# Substitutions in a minibinder against a Bacillales RNA polymerase sigma factor

Target sequence, possibly one domain of the protein: MTRREHIEEWFVRYSDDIYKFLVYYTRNRDVEDLVQEVFMKAIRGYEKYEGRAQPKTWLFSIARNTAIDHERKKRYLSWLPDTWLKQIKSPDGTPEEIVGKQEENQLLYASVQRLKPSYREVVILRGIKGLSPSETAEILQWSESKVNTTLHRALKTLQKSLGKETDVDGVINRVI

Starting binder, 75 residues: MSEATLRRIERSARRLAFGVPLLYVIDREDNPGKTPEEIVESLLRFLERVREKYEERFTPEEVERIMERVARQLQ

Modelled complex:
Amino acid sequence: MTRREHIEEWFVRYSDDIYKFLVYYTRNRDVEDLVQEVFMKAIRGYEKYEGRAQPKTWLFSIARNTAIDHERKKRYLSWLPDTWLKQIKSPDGTPEEIVGKQEENQLLYASVQRLKPSYREVVILRGIKGLSPSETAEILQWSESKVNTTLHRALKTLQKSLGKETDVDGVINRVI
Amino acid sequence: MSEATLRRIERSARRLAFGVPLLYVIDREDNPGKTPEEIVESLLRFLERVREKYEERFTPEEVERIMERVARQLQ
Repeated sequence: MTRREHIEEWFVRYSDDIYKFLVYYTRNRDVEDLVQEVFMKAIRGYEKYEGRAQPKTWLFSIARNTAIDHERKKRYLSWLPDTWLKQIKSPDGTPEEIVGKQEENQLLYASVQRLKPSYREVVILRGIKGLSPSETAEILQWSESKVNTTLHRALKTLQKSLGKETDVDGVINRVI
Repeated sequence: MSEATLRRIERSARRLAFGVPLLYVIDREDNPGKTPEEIVESLLRFLERVREKYEERFTPEEVERIMERVARQLQ
């Protein structure tokens, strides 16, 4: 397959899942711009992909690095004087626009945003259908054992946020 | 049509519209011999594949509104 054919296939197959990852990982809403950035990076770095068996994990690795860089730059901007920050502040979408209208979606979104980054990453990737534990480990550059341990801890933390009666696994699978 | 539905339509159209310039850029770089007609045919095929995917998530009316908004961006 050519670069053109691969990028087209990946956009059709994975752009919605990349969007979901960026929505739940970042605390900002220019997520459509981030999706575009992910695919532009894939186009420009296509030679690094050549010969890989799993384009999905490569794309999610790009998305993860893009999200991390975005959050890092946003943190540095928050150290600027207030007069400068007023000029840079971007509009956020409402919770309904980002994750939909349902209270369950909004509660999960808020709870995931409060997780530390390592917990947040593994919970989001757990919720994306079609990602195995081995694929998650490849994206995160972790062992499968570390994925399983970190996920267990992250789910316990989410349980506290969502309440003892909540089926956390069920919510993640329904919402994400 | 509710305001929330219209916003879902607008976000979906913006996301889909990003695919068109991406593929156009690749075609210009990798396939400089493509005629304008061949480029349009390739883009229409791409849009049909995405329409088929969106029919799983949206009503026929919503899909038509999404595709209409994308078409306006392609002018």

The site is helical. On the target, a hydrophobic patch (I7, F11, V12, F39, M40, I43) lies among charged residues, including R3, R4, E8, D16, E32 and R44. The binder meets it with helices 1 and 2.

All structures and binding outcomes here come from computer prediction, not measurement. Each mutant is made from, and compared with, the best design so far, called the working design.

## P60->Q

Q: Binder P60, in helix 3, has no lasting contact with the target. How is binding affected by P60->Q?

A: Positively, by prediction, and the substitution is kept. Q60 also stays clear of the target, so contacts do not explain the gain. Glutamine may suit the helix better.

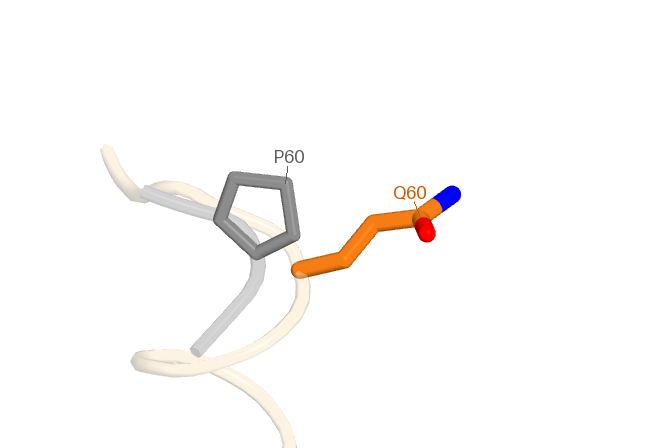
P60->Q, with no target residue near enough to draw; close-ups show old side chains in gray, new ones in orange and target residues in blue. In every panel, a dashed line is a polar contact in that particular model; a bond that most other predictions lack is treated as absent in the text.

## L23->Y

Q: Binder L23, in helix 1, rests against target R4 and E8. If L23->Y were made, would binding suffer?

A: Yes, predicted binding would suffer badly, so L23 stays. The mutant cannot be placed reliably on the target. This spot may be shaped too closely around leucine to accept a large ring.

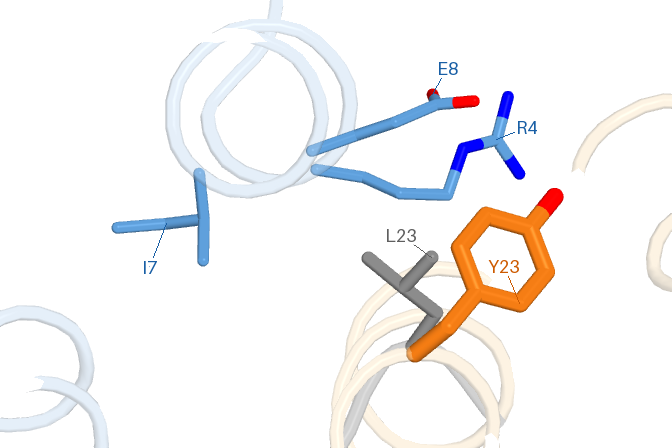
L23->Y beside target R4, I7 and E8.

## D27->Y

Q: Binder D27, in helix 1, lies against target R4 and forms a salt bridge with it. Would swapping the working design for the D27->Y mutant improve binding?

A: No, a large setback is predicted, and D27 remains. No dependable binding pose emerges. Tyrosine removes the charge that pairs with the arginine and adds bulk, and either could be responsible.

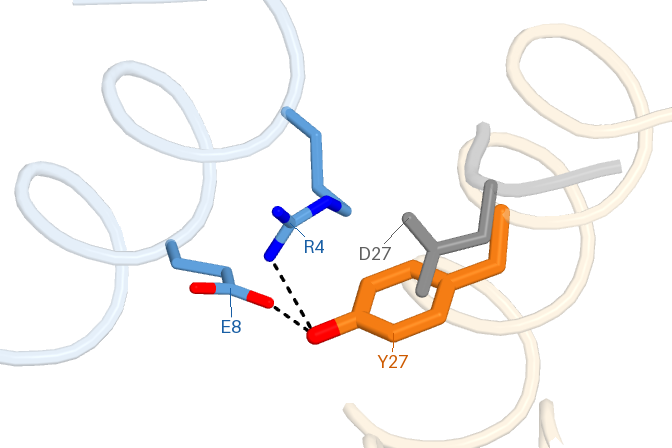
D27->Y with target R4 and E8.

## D30->E

Q: Binder D30, in helix 1, makes a salt bridge with target R3. How would you describe the impact of D30->E on binding?

A: Strongly negative, according to the prediction, so D30 is retained. The binder's placement becomes uncertain. Glutamate keeps the charge but is one carbon longer, which suggests that reach matters here.

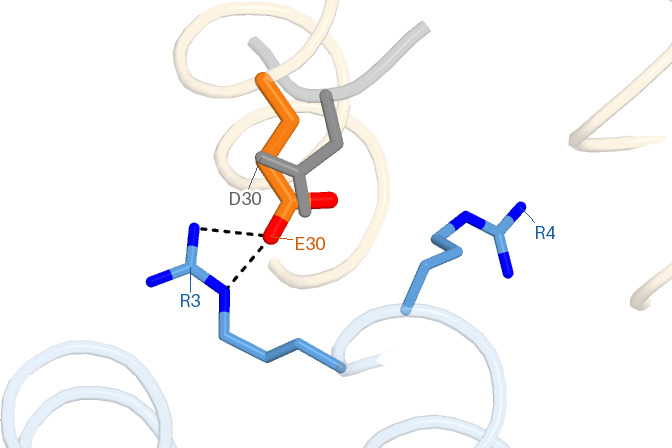
D30->E near target R3 and R4.

## R15->M/V25->M

Q: In binder helix 1, R15 forms salt bridges with target D16 and E32 and leans on Y19 and E32, while V25 has no persistent target contact. How is binding affected by R15->M/V25->M?

A: It is predicted to improve, and both substitutions join the working design. M15 nestles against target S15, Y19 and V35, and M25 reaches M40 and I43. The added nonpolar contact seems to outweigh losing the salt bridges and a hydrogen bond from binder R11 to target Y19. Neither substitution can be credited alone.

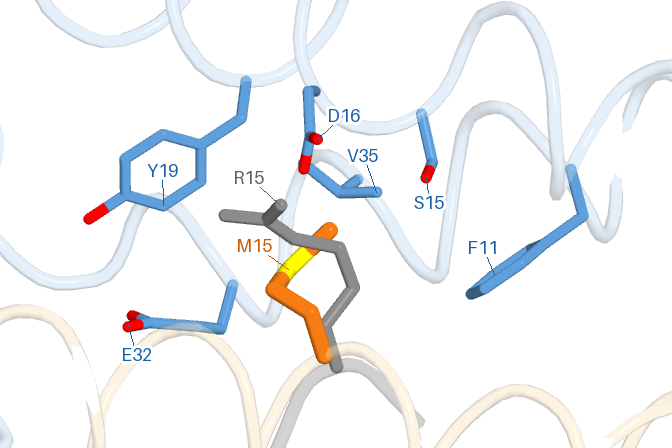
R15->M among target F11, S15, D16, Y19, E32 and V35.

## K53->R

Q: Binder K53, in helix 2, touches target V12, hydrogen-bonds to its backbone and pairs with target D16. If K53->R were made, would binding suffer?

A: Yes, it is expected to weaken, so K53 stays. R53 still touches V12 but loses both polar interactions. Arginine's broader tip probably cannot sit where lysine's amine does.

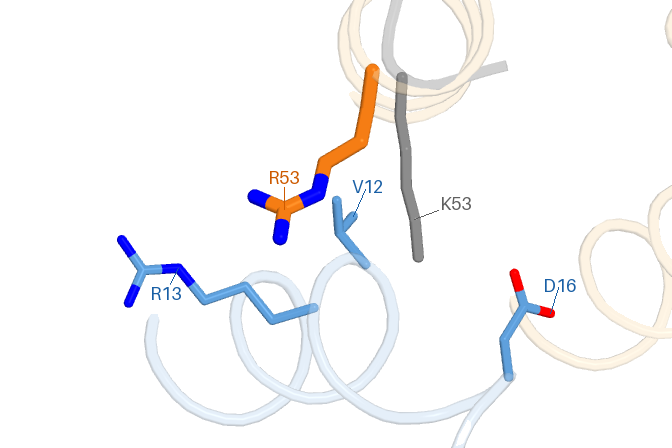
K53->R alongside target V12, R13 and D16.

## M15->V/D27->Y

Q: In binder helix 1, M15 contacts target S15, Y19 and V35, and D27 lies against target R4 in a salt bridge. Would swapping the working design for M15->V/D27->Y improve binding?

A: No, the prediction is a major setback, and neither substitution is kept. The complex has no trustworthy pose. D27->Y does the same by itself, so this mutant says little about valine at position 15.

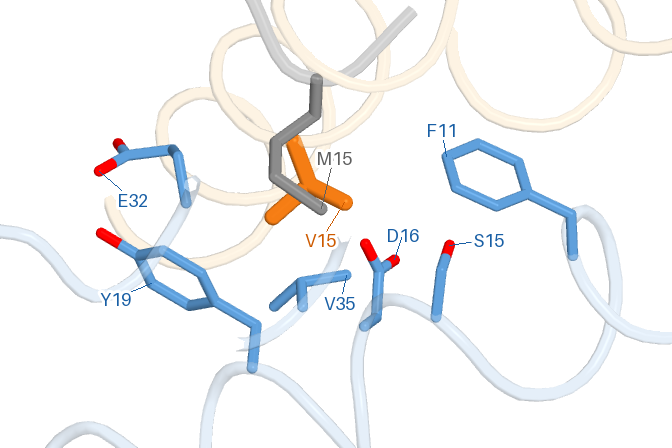
M15->V amid target F11, S15, D16, Y19, E32 and V35.

## F18->W

Q: Binder F18, in helix 1, only grazes target F11 and Q36. How would you describe the impact of F18->W on binding?

A: Most likely negative, as modelled, so F18 remains. W18 settles against target Q36 but no longer brushes F11. The larger ring may fit less well at the edge of the hydrophobic patch.

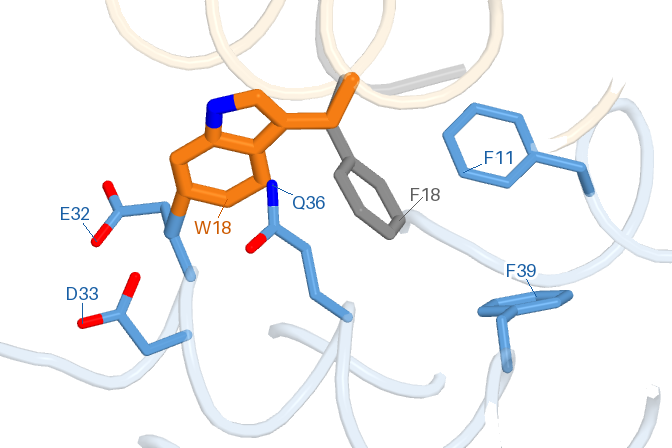
F18->W with target F11, E32, D33, Q36 and F39.

## L23->I/E29->D

Q: In binder helix 1, L23 now contacts target R4, I7 and E8, and E29 forms salt bridges with target R3 and R44. How is binding affected by L23->I/E29->D?

A: Negatively, in the model, and both are dropped. I23 retains only E8, while D29 just skims R3 and makes neither salt bridge. A new backbone hydrogen bond from binder S42 to target R4 does not compensate. Aspartate is probably too short, but either substitution could be costly.

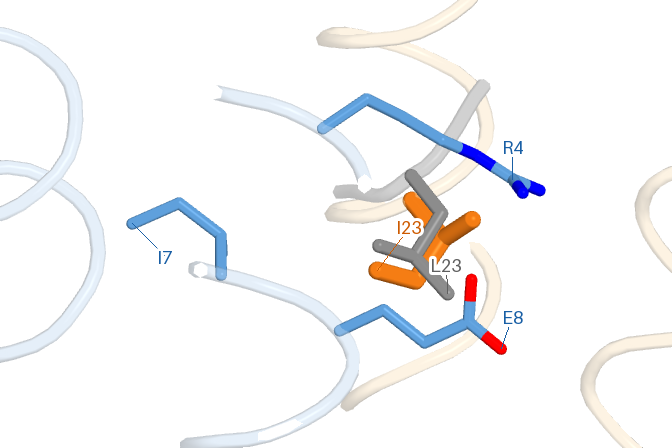
L23->I beside target R4, I7 and E8.

## Y54->K

Q: Binder Y54, in helix 2, makes only glancing contact with target D16. If Y54->K were made, would binding suffer?

A: Yes, computed binding declines, so Y54 stays. Yet K54 gains a salt bridge with D16, and binder R49 gains contact with target V12. The contacts do not explain the decline; perhaps tyrosine supports the binder's own fold.

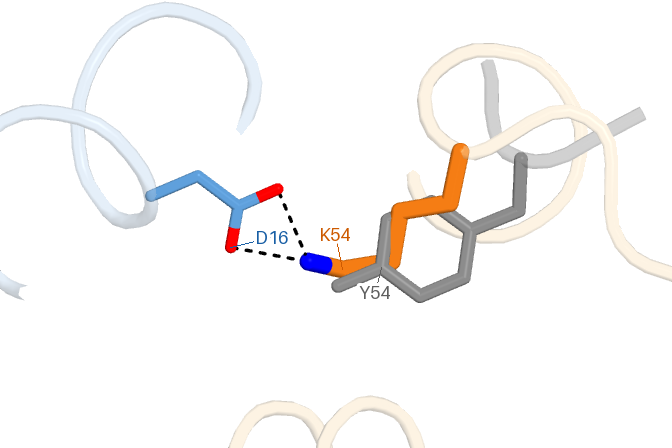
Y54->K next to target D16.

## R14->K/L23->I

Q: In binder helix 1, R14 forms a salt bridge with target E32, and L23 rests on target R4, I7 and E8. Would swapping the working design for R14->K/L23->I improve binding?

A: No, a setback is expected, and neither is adopted. K14 touches E32 without the salt bridge, and I23 loses I7. Binder F46 also loses target F11 and V12, while binder K53 nears the like-charged target R13. Both mutants containing I23 lose I7, hinting that leucine's shape fits better, though neither isolates that substitution.

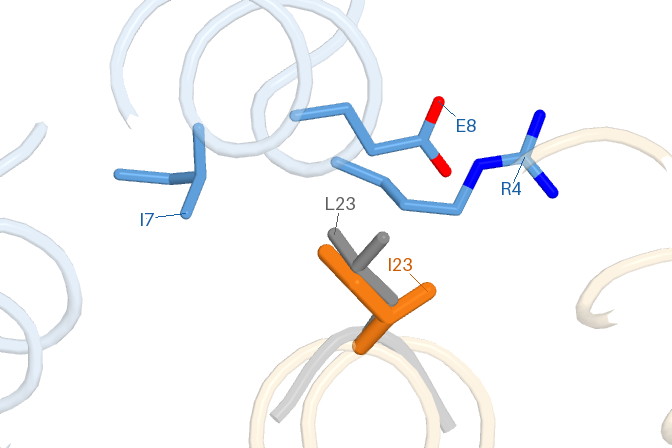
L23->I, from the R14->K/L23->I mutant, with target R4, I7 and E8.

## R7->M

Q: Binder R7, in helix 1, pairs with target E96, touches E97 and sits near the like-charged K101. How would you describe the impact of R7->M on binding?

A: Most likely negligible, by prediction, and R7 is left in place. M7 keeps the contact with target E97. Losing an attraction and a repulsion together may roughly cancel out.

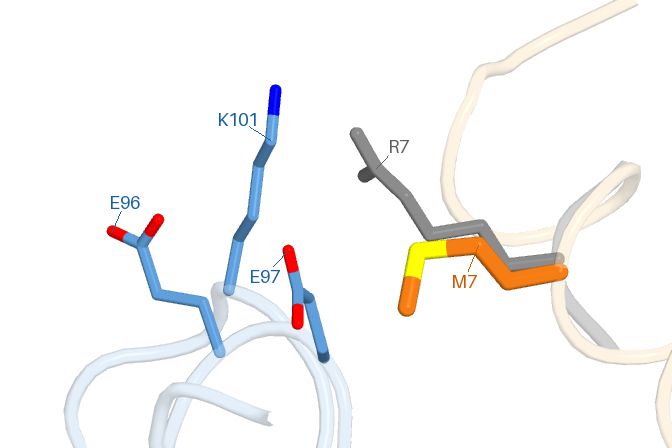
R7->M near target E96, E97 and K101.

## D30->Q

Q: Binder D30, in helix 1, still holds its salt bridge with target R3. How is binding affected by D30->Q?

A: It falls sharply in the prediction, so D30 stays. Q30 hydrogen-bonds to target R3 and touches I43, but the binder shifts. Binder M15 loses target S15, and binder L22 and M25 lose target I43. Since glutamate also fares badly, charge alone cannot be the reason: aspartate's short length probably matters.

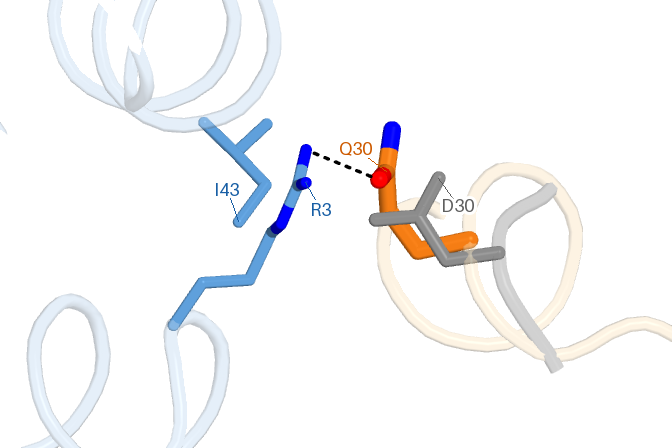
D30->Q with target R3 and I43, the old binder overlaid on the new pose.

## L22->M

Q: Binder L22, in helix 1, sits against target F39 and I43. If L22->M were made, would binding suffer?

A: No, predicted binding would actually improve, and M22 enters the working design. It keeps both contacts and adds target I7 and F11, while binder F18 gains target F39. The longer, flexible side chain probably fills the hydrophobic patch more completely.

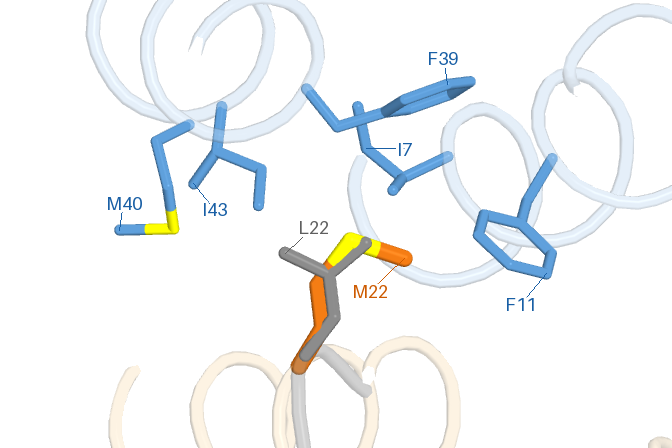
L22->M among target I7, F11, F39, M40 and I43.

## L6->R

Q: Binder L6, in helix 1, has no sustained contact with the target. Would swapping the working design for L6->R improve binding?

A: No, it is predicted to be a lateral change, and L6 remains. R6 does not engage the target either, which likely explains why so little changes.

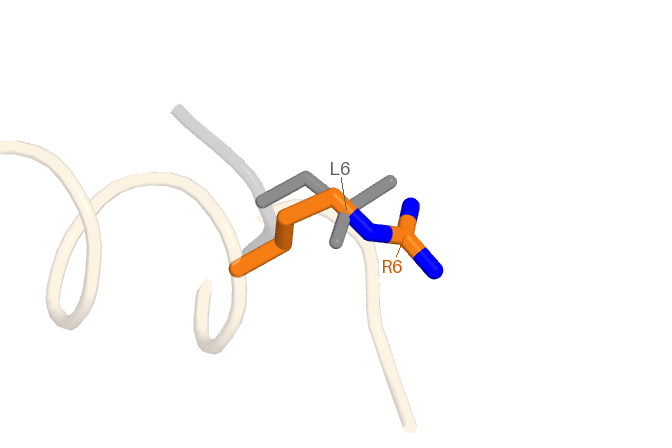
L6->R, with no target residue within drawing range.

## The resulting design

The best design carries R15->M/L22->M/V25->M/P60->Q. It is predicted to bind far better than the starting binder, with a confidently modelled interface.

Final sequence: MSEATLRRIERSARMLAFGVPMLYMIDREDNPGKTPEEIVESLLRFLERVREKYEERFTQEEVERIMERVARQLQ

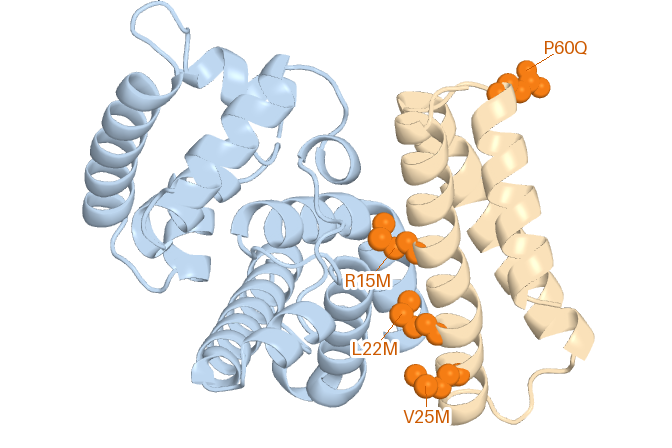
The final complex, with the target in pale blue, the binder in pale orange and side chains that differ from the start as orange spheres.

## What this target wants from a binder

The predictions favor flexible nonpolar side chains along helix 1. Binder M22 covers target I7, F11, F39 and I43. Binder M15 and M25, favored as a pair, extend that coverage to target Y19, V35 and M40. Binder F18, L23, I26 and F46 complete the packing.

Around this core, the predictions favor charges with the appropriate reach. Binder D27 pairs with target R4, D30 with R3, and E29 with R3 and R44. Binder R14, R49 and R57 meet target E32, E8 and D16 respectively, and lysine is preferred to arginine at binder position 53. Binder positions 6 and 7 appear more forgiving, and glutamine is favored over proline at 60.

The predictions argue most strongly against tyrosine at binder position 23 or 27 and against lengthening D30, even with its charge intact. They also disfavor F18->W, Y54->K and the paired substitutions that include L23->I. At this site, neither a conservative swap nor an extra salt bridge guarantees that predicted binding will hold.